Mutating a nanobody against dynein light chain

The target is dynein light chain from Nesidiocoris tenuis: MAPFCWVKFSDMSPEMQLDALSVALEGHQKFDSEMNLARHIKTRFDRKYRRFWHCTVGRDFGSYVSHVGKRFIYFHVDQYAILLFKSKSESRKESTNPIERVHHSGQT

The starting nanobody, numbered sequentially along its chain: QVQLVESGGGLVQAGGSLRLSCAASGSITFILSMGWYRQAPGKQRELVAAITSPTRTDYADSVKGRFTLSRDNAKNTVYLQMNSLKPEDTAVYYCNVRDLRDYWGQGTQVTVSS

Modelled complex:
């Protein structure tokens, strides 16, 4: 009955990982499409953790992205693979901004 | 509140088999892992077997090839089939379920006589 979830890779704090799982589980119950689920997760994270978050939901996909450090998670809720990460803002020169990280969905 | 109900422990002769079961109930919204740990007197609790994804089960080296962990998804139940039991397997076996916290069963005694 309860969905099986597992984090494949994340550099997020435990609290932020919990938020990602909780928002995904909430959206999984409310929405029946991958796009609406991805929109739900992205929108909630933009609201709580500031822009710009990106979310992909699917079953079997590759990815390779640049992200702000400690702002990346790749996890599953049952059959769905969920990628969630934050990109840099353009508000300041990059010489003063956080470290960029690169990960792909195939990491195990 | 999560509750874990363990069964299947007991006394068995060396070379014998036992099947442990653990049913999880209560307010479980998702599952990160399910499995078994064991603790012999005077020793630290150690992993025996845990399912950590639909395609991944981790086993302690000492039980590989002898123990098989399986899961009934419909019932949130995990089973530990223990074959070729040895006196060294004597311990209290604890069911463990993790959602972001660790939940533990009360333990079930497994005693393997020589």
């Amino acid at each position: 009955m309860a969905p099986f979830c597992w984090v494949k890779f994340s550099d997020m704090s435990p609290e932020m990982q919990l938020d990602a799982l909780s928002v995904a589980l909430e959206g999984h119950q409310k929405f029946d499409s991958e796009m609406n689920l991805a929109r739900h997760i992205k929108t909630r994270f933009d609201r709580k953790y500031r822009r710009f978050w990106h979310c992909t939901v699917g079953r079997d996909f590759g990815s390779y992205v640049s992200h702000v450090g400690k702002r990346f998670i790749y996890f599953h809720v049952d059959q769905y693979a969920i990628l969630l990460f934050k990109s840099k803002s353009e508000s300041r020169k990059e010489s003063t901004n956080p470290i960029e990280r690169v990960h792909h969905s195939g990491q195990t | 509140q999560v509750q874990l109900v363990e069964s299947g422990g007991g006394l068995v002769q060396a070379g014998g088999s036992l099947r442990l079961s653990c049913a999880a109930s209560g307010s479980i919204t998702f599952i990160l892992s399910m499995g078994w740990y064991r603790q012999a007197p005077g020793k630290q609790r150690e992993l025996v077997a845990a399912i950590t994804s639909p395609t991944r089960t981790d086993y302690a080296d000492s039980v590989k090839g002898r123990f098989t962990l399986s899961r009934d998804n419909a019932k949130n139940t995990v089973y530990l089939q223990m074959n070729s039991l040895k006196p060294e397997d004597t311990a209290v076996y604890y069911c463990n379920v993790r959602d972001l916290r660790d939940y533990w069963g009360q333990g079930t005694q497994v005693t393997v006589s020589s």

All structures here are computed, and every effect on binding is a prediction drawn from them rather than a measurement.

The first mutant is I31P + I51L, and predicted affinity falls. In the parent, I31 of CDR1 lies against the target's A2 and F4 and forms backbone hydrogen bonds with its P3 and C5, while I51 of CDR2 also touches F4. The mutant cannot be placed reliably. Proline has no backbone NH to donate, which may contribute, but the two mutations are not tested separately.

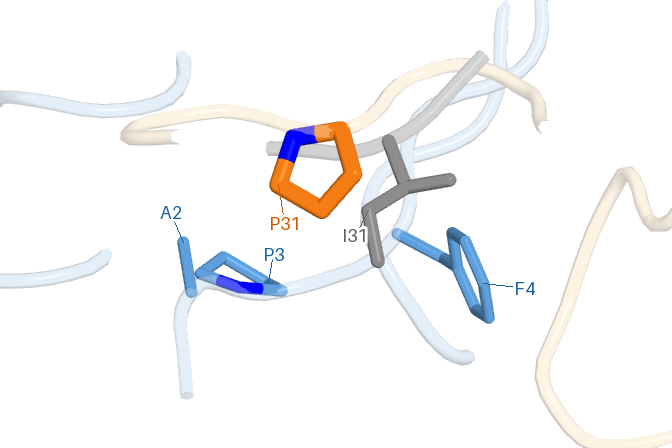
I31P beside target A2, P3 and F4, with the old side chain gray, the new one orange and target residues blue. Dashes in these pictures mark polar contacts in a single prediction; the description keeps to bonds found in a majority of the models.

With S33L + I51T + P54Y, predicted affinity drops. The parent's S33 in CDR1 only grazes target F4, while P54 in CDR2 rests on target F4 and W6. No dependable complex emerges. Making I51 polar while enlarging two nearby residues may spoil the fit around these aromatic rings.

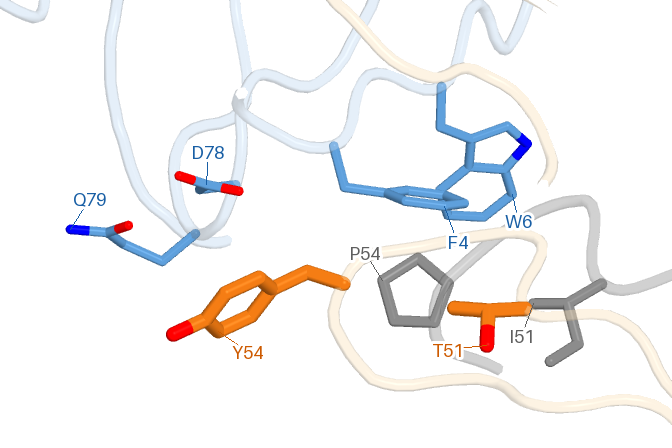
P54Y and I51T with target F4, W6, D78 and Q79.

Predicted affinity also falls for S33I + I51A + P54E, whose position on the target is uncertain. Alanine shortens the side chain that reached target F4, and glutamate puts a charge where proline met F4 and W6. Either could weaken nonpolar packing.

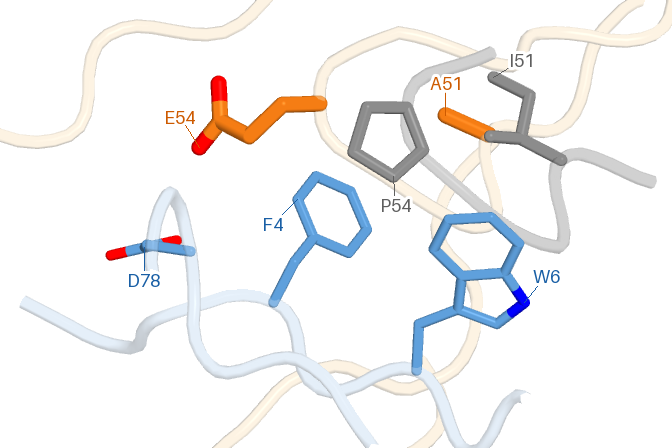
P54E and I51A with target F4, W6 and D78.

I28L + T29K + L100F raises predicted affinity and becomes the parent. In CDR1, L28 keeps the contact with target A2, and K29, like the threonine before it, only brushes target A2, P3 and L25. In CDR3, leucine at 100 reached target L18, whereas phenylalanine reaches both L18 and L21. A broader nonpolar side chain against these helix leucines is a plausible source of the gain, though the mutation is not isolated.

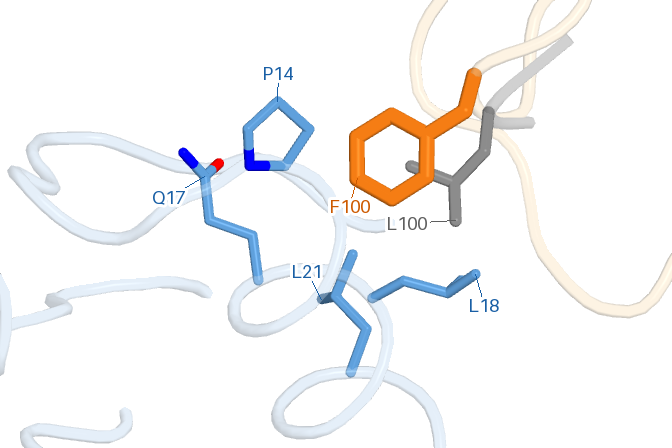
L100F with target P14, Q17, L18 and L21.

L28D + L32E + T52I sends predicted affinity sharply down, leaving no trustworthy binding arrangement. The parent's L28 and L32 lie against target A2 and C5 respectively, and T52 in CDR2 skims target F4 and W6. Two nonpolar contacts are handed to carboxylates, which are costly to remove from water.

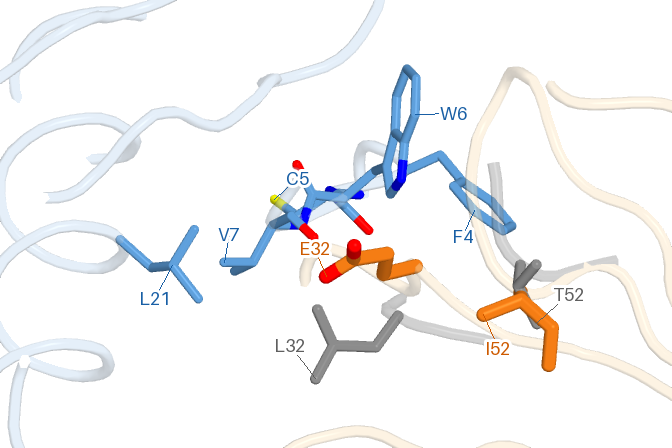
L32E and T52I, laid onto the parent's pose, with target F4, C5, W6, V7 and L21.

A large fall in predicted affinity follows S53T + P54G + F100I. In the parent, S53 and P54 both touch target W6, and F100 covers target L18 and L21. The mutant has no reliable placement. Glycine may loosen CDR2 while isoleucine offers the helix less surface, so two parts of the interface could suffer together.

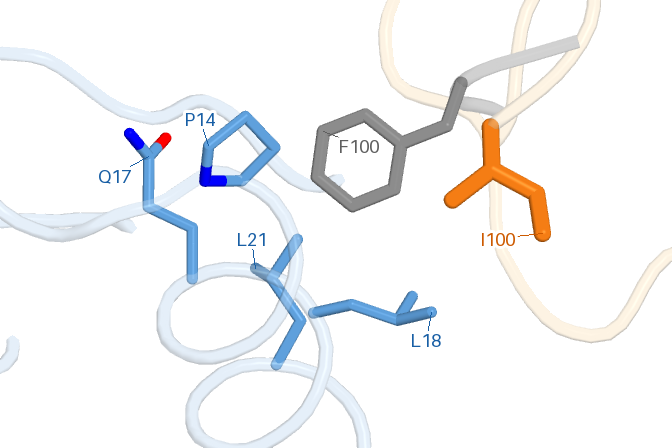
F100I with target P14, Q17, L18 and L21.

For I31W + L32V, predicted affinity falls steeply, and the complex is poorly defined. Tryptophan may be too bulky where I31 sits against target A2 and F4, and could disturb the backbone hydrogen bonds. Valine shortens the side chain that reached target C5.

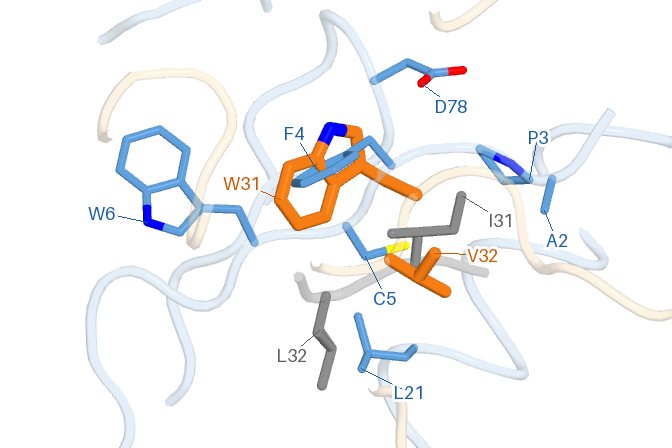
I31W and L32V, laid onto the parent's pose, with target A2, P3, F4, C5, W6, L21 and D78.

L28F + S53W lowers predicted affinity. Large rings replace the parent's contacts with target A2 and W6, and the mutant finds no convincing position. Added nonpolar bulk presumably helps only where its shape fits.

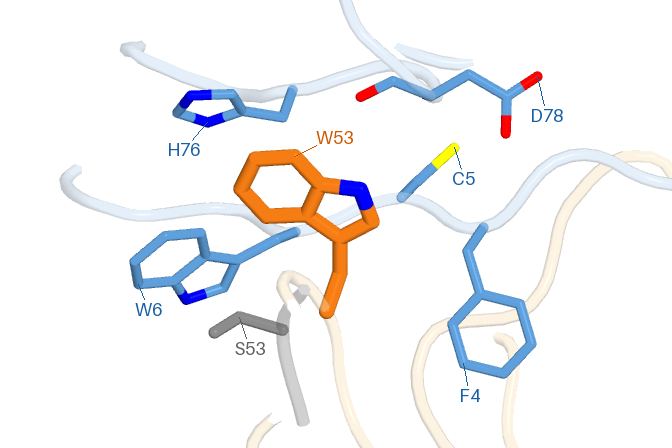
S53W with target F4, C5, W6, H76 and D78.

Predicted affinity declines with I31T + F100L, again without a dependable complex. Threonine keeps isoleucine's branching but brings a hydroxyl to the contact with target A2 and F4. Leucine at 100 gives up the ring that spanned target L18 and L21.

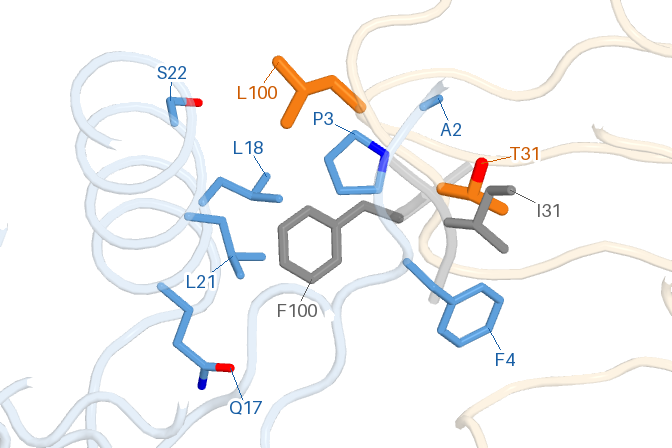
I31T and F100L with target A2, P3, F4, Q17, L18, L21 and S22.

With F30M + L32M + S53E, predicted affinity rises greatly, and this mutant is the new parent. In CDR1, F30 touched target C5, L18, L21 and L25, and M30 keeps all but L18. M32 retains the contact with target C5 and adds L21. In CDR2, E53 still lies against target W6 and now forms a salt bridge with target K8. Flexible methionines may fit well between the target's strand and helix, while glutamate supplies a complementary charge. Their separate contributions are unknown.

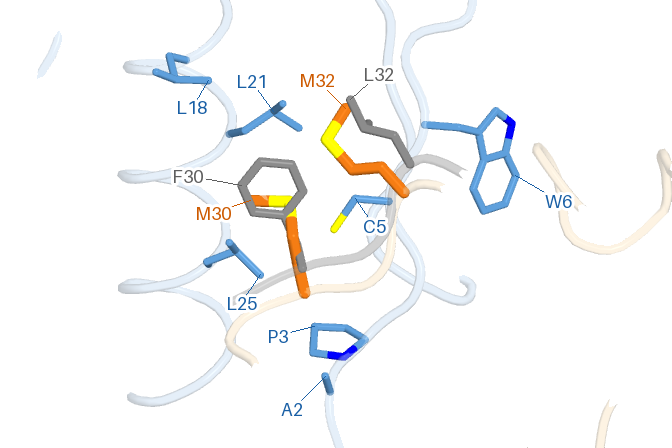
F30M and L32M with target A2, P3, C5, W6, L18, L21 and L25.

L28E + K29R + F100Y brings a steep drop in predicted affinity, and the mutant cannot be positioned with confidence. Arginine keeps the charge at a site that hardly meets the target. The other mutations add polarity to nonpolar contacts: a carboxylate where L28 met target A2, and a hydroxyl on the ring that, in this parent, rests on target L18.

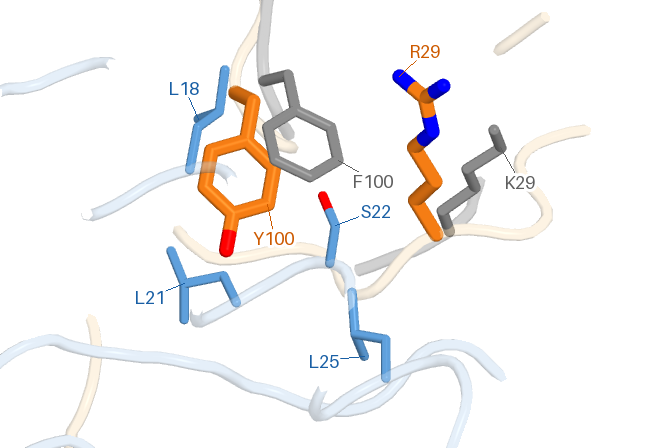
F100Y and K29R, laid onto the parent's pose, with target L18, L21, S22 and L25.

Predicted affinity falls far with P54K + F100L, although here the contacts can still be read. P54 sat against target F4 and W6, whereas K54 only grazes target F4, D78 and Q79. L100 touches target L18 and L21, where F100 touched just L18. The lost proline packing is therefore the more visible suspect, and an added contact elsewhere does not guarantee a gain.

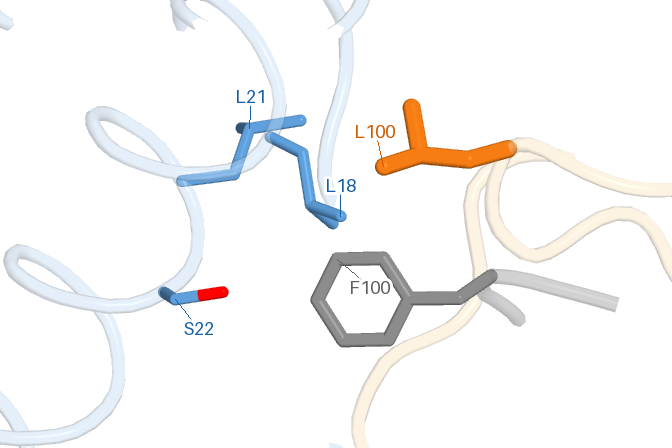
F100L with target L18, L21 and S22.

T55R + D99G increases predicted affinity and is carried forward as the parent. Neither position 55 in CDR2 nor 99 in CDR3 has a lasting contact with the target, before or after. The unchanged F100, however, gains contacts with target S22 and L25. Glycine next door may let the ring settle along the helix, but this indirect effect is an inference, and R55 may also contribute.

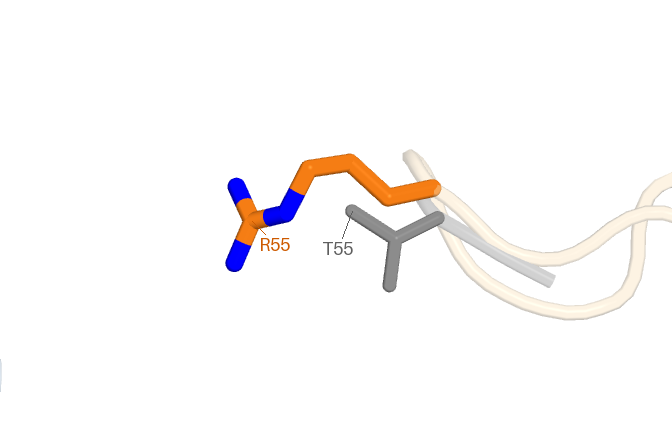
T55R, with no target residue near enough to be drawn.

Under L28H + I31H, predicted affinity drops heavily and no reliable complex forms in the model. Both parent residues touch target A2, and I31 also meets target F4 and pairs with the target's backbone. Polar, flat imidazole rings are probably poor substitutes for these aliphatic side chains.

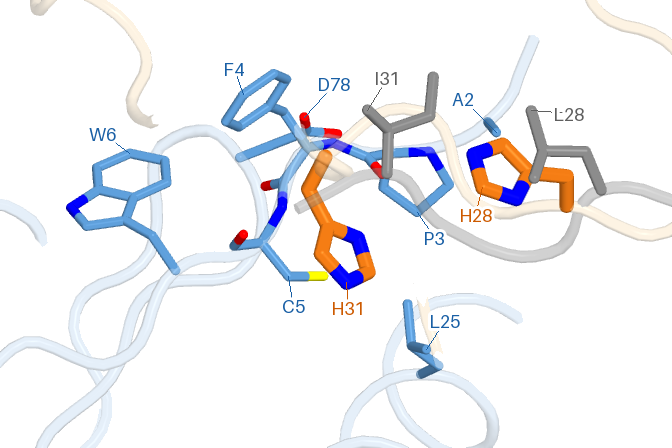
I31H and L28H, laid onto the parent's pose, with target A2, P3, F4, C5, W6, L25 and D78.

M30D + I51F + F100Y causes a large fall in predicted affinity, with the placement left uncertain. Aspartate brings charge where M30 met target C5 and L25, and phenylalanine adds bulk where I51 met target F4. Tyrosine adds a hydroxyl to the ring lying along target L18, L21, S22 and L25. Any of the three could be responsible.

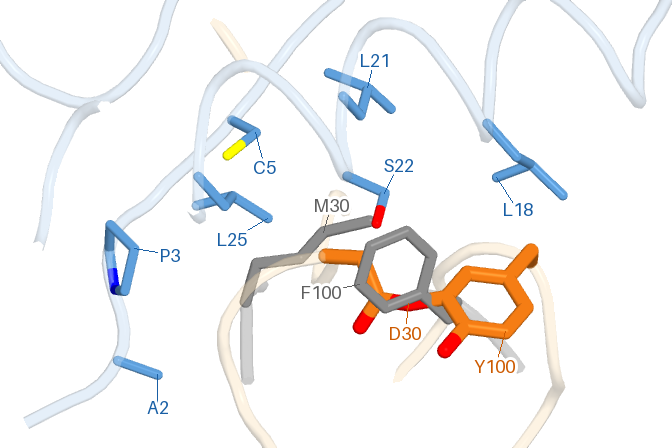
F100Y and M30D, laid onto the parent's pose, with target A2, P3, C5, L18, L21, S22 and L25.

For L28I + I31L + I51G, predicted affinity is much lower, and no binding arrangement is well supported. Isoleucine at 28 already met target A2 in the starting design, so the other mutations look more suspect. Leucine moves the branch point of residue 31 beside target A2 and F4, and glycine removes the side chain at 51 that touched F4.

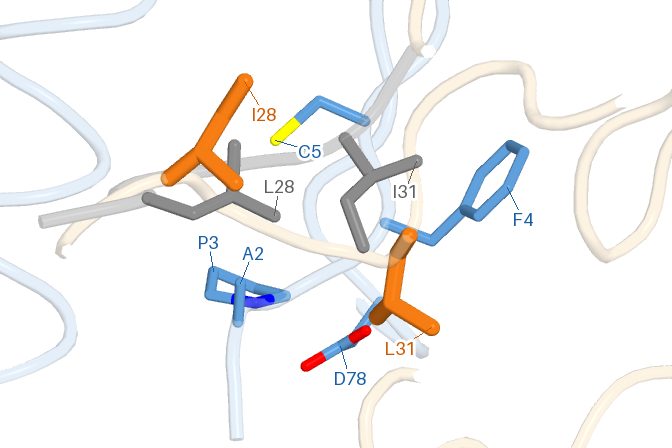
I31L and L28I, laid onto the parent's pose, with target A2, P3, F4, C5 and D78.

The best design overall carries I28L + T29K + F30M + L32M + S53E + T55R + D99G + L100F. Its predicted affinity is far above that of the start, though its modelled interface is only moderately confident.

Its sequence is: QVQLVESGGGLVQAGGSLRLSCAASGSLKMIMSMGWYRQAPGKQRELVAAITEPRRTDYADSVKGRFTLSRDNAKNTVYLQMNSLKPEDTAVYYCNVRGFRDYWGQGTQVTVSS

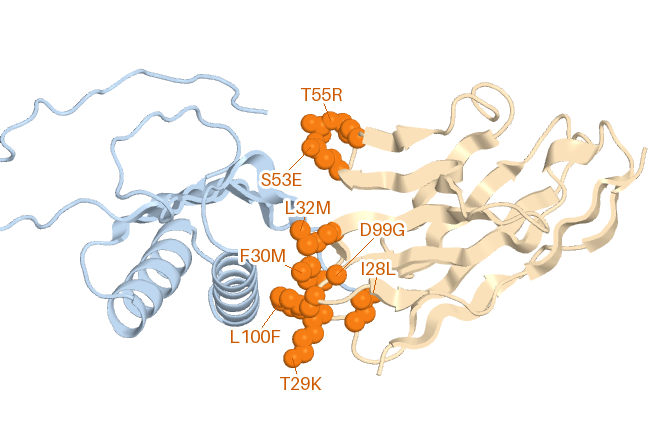
The final complex, with the target pale blue, the binder pale orange and side chains that differ from the start as orange spheres.

The predictions favor a binder that grips the target's N-terminal loop and strand, from A2 to K8, and covers the neighboring helix from L18 to L25. On the binder, I31 supplies backbone hydrogen bonds to target P3 and C5, and it surrounds target F4 together with I51, P54 and framework R71. Every mutant that replaces I31, I51 or P54 fares worse, although always alongside other mutations. Target A2 suits an aliphatic residue at binder position 28, and its backbone hydrogen-bonds to framework N76.

The favored combination also has flexible, nonpolar methionines at binder positions 30 and 32 against target C5, L21 and L25, glutamate at 53 for target W6 and K8, and phenylalanine at 100 along the helix, with glycine beside it. The predictions argue against charged or polar groups at the nonpolar contacts, and against crowding or stripping away the side chains around target F4.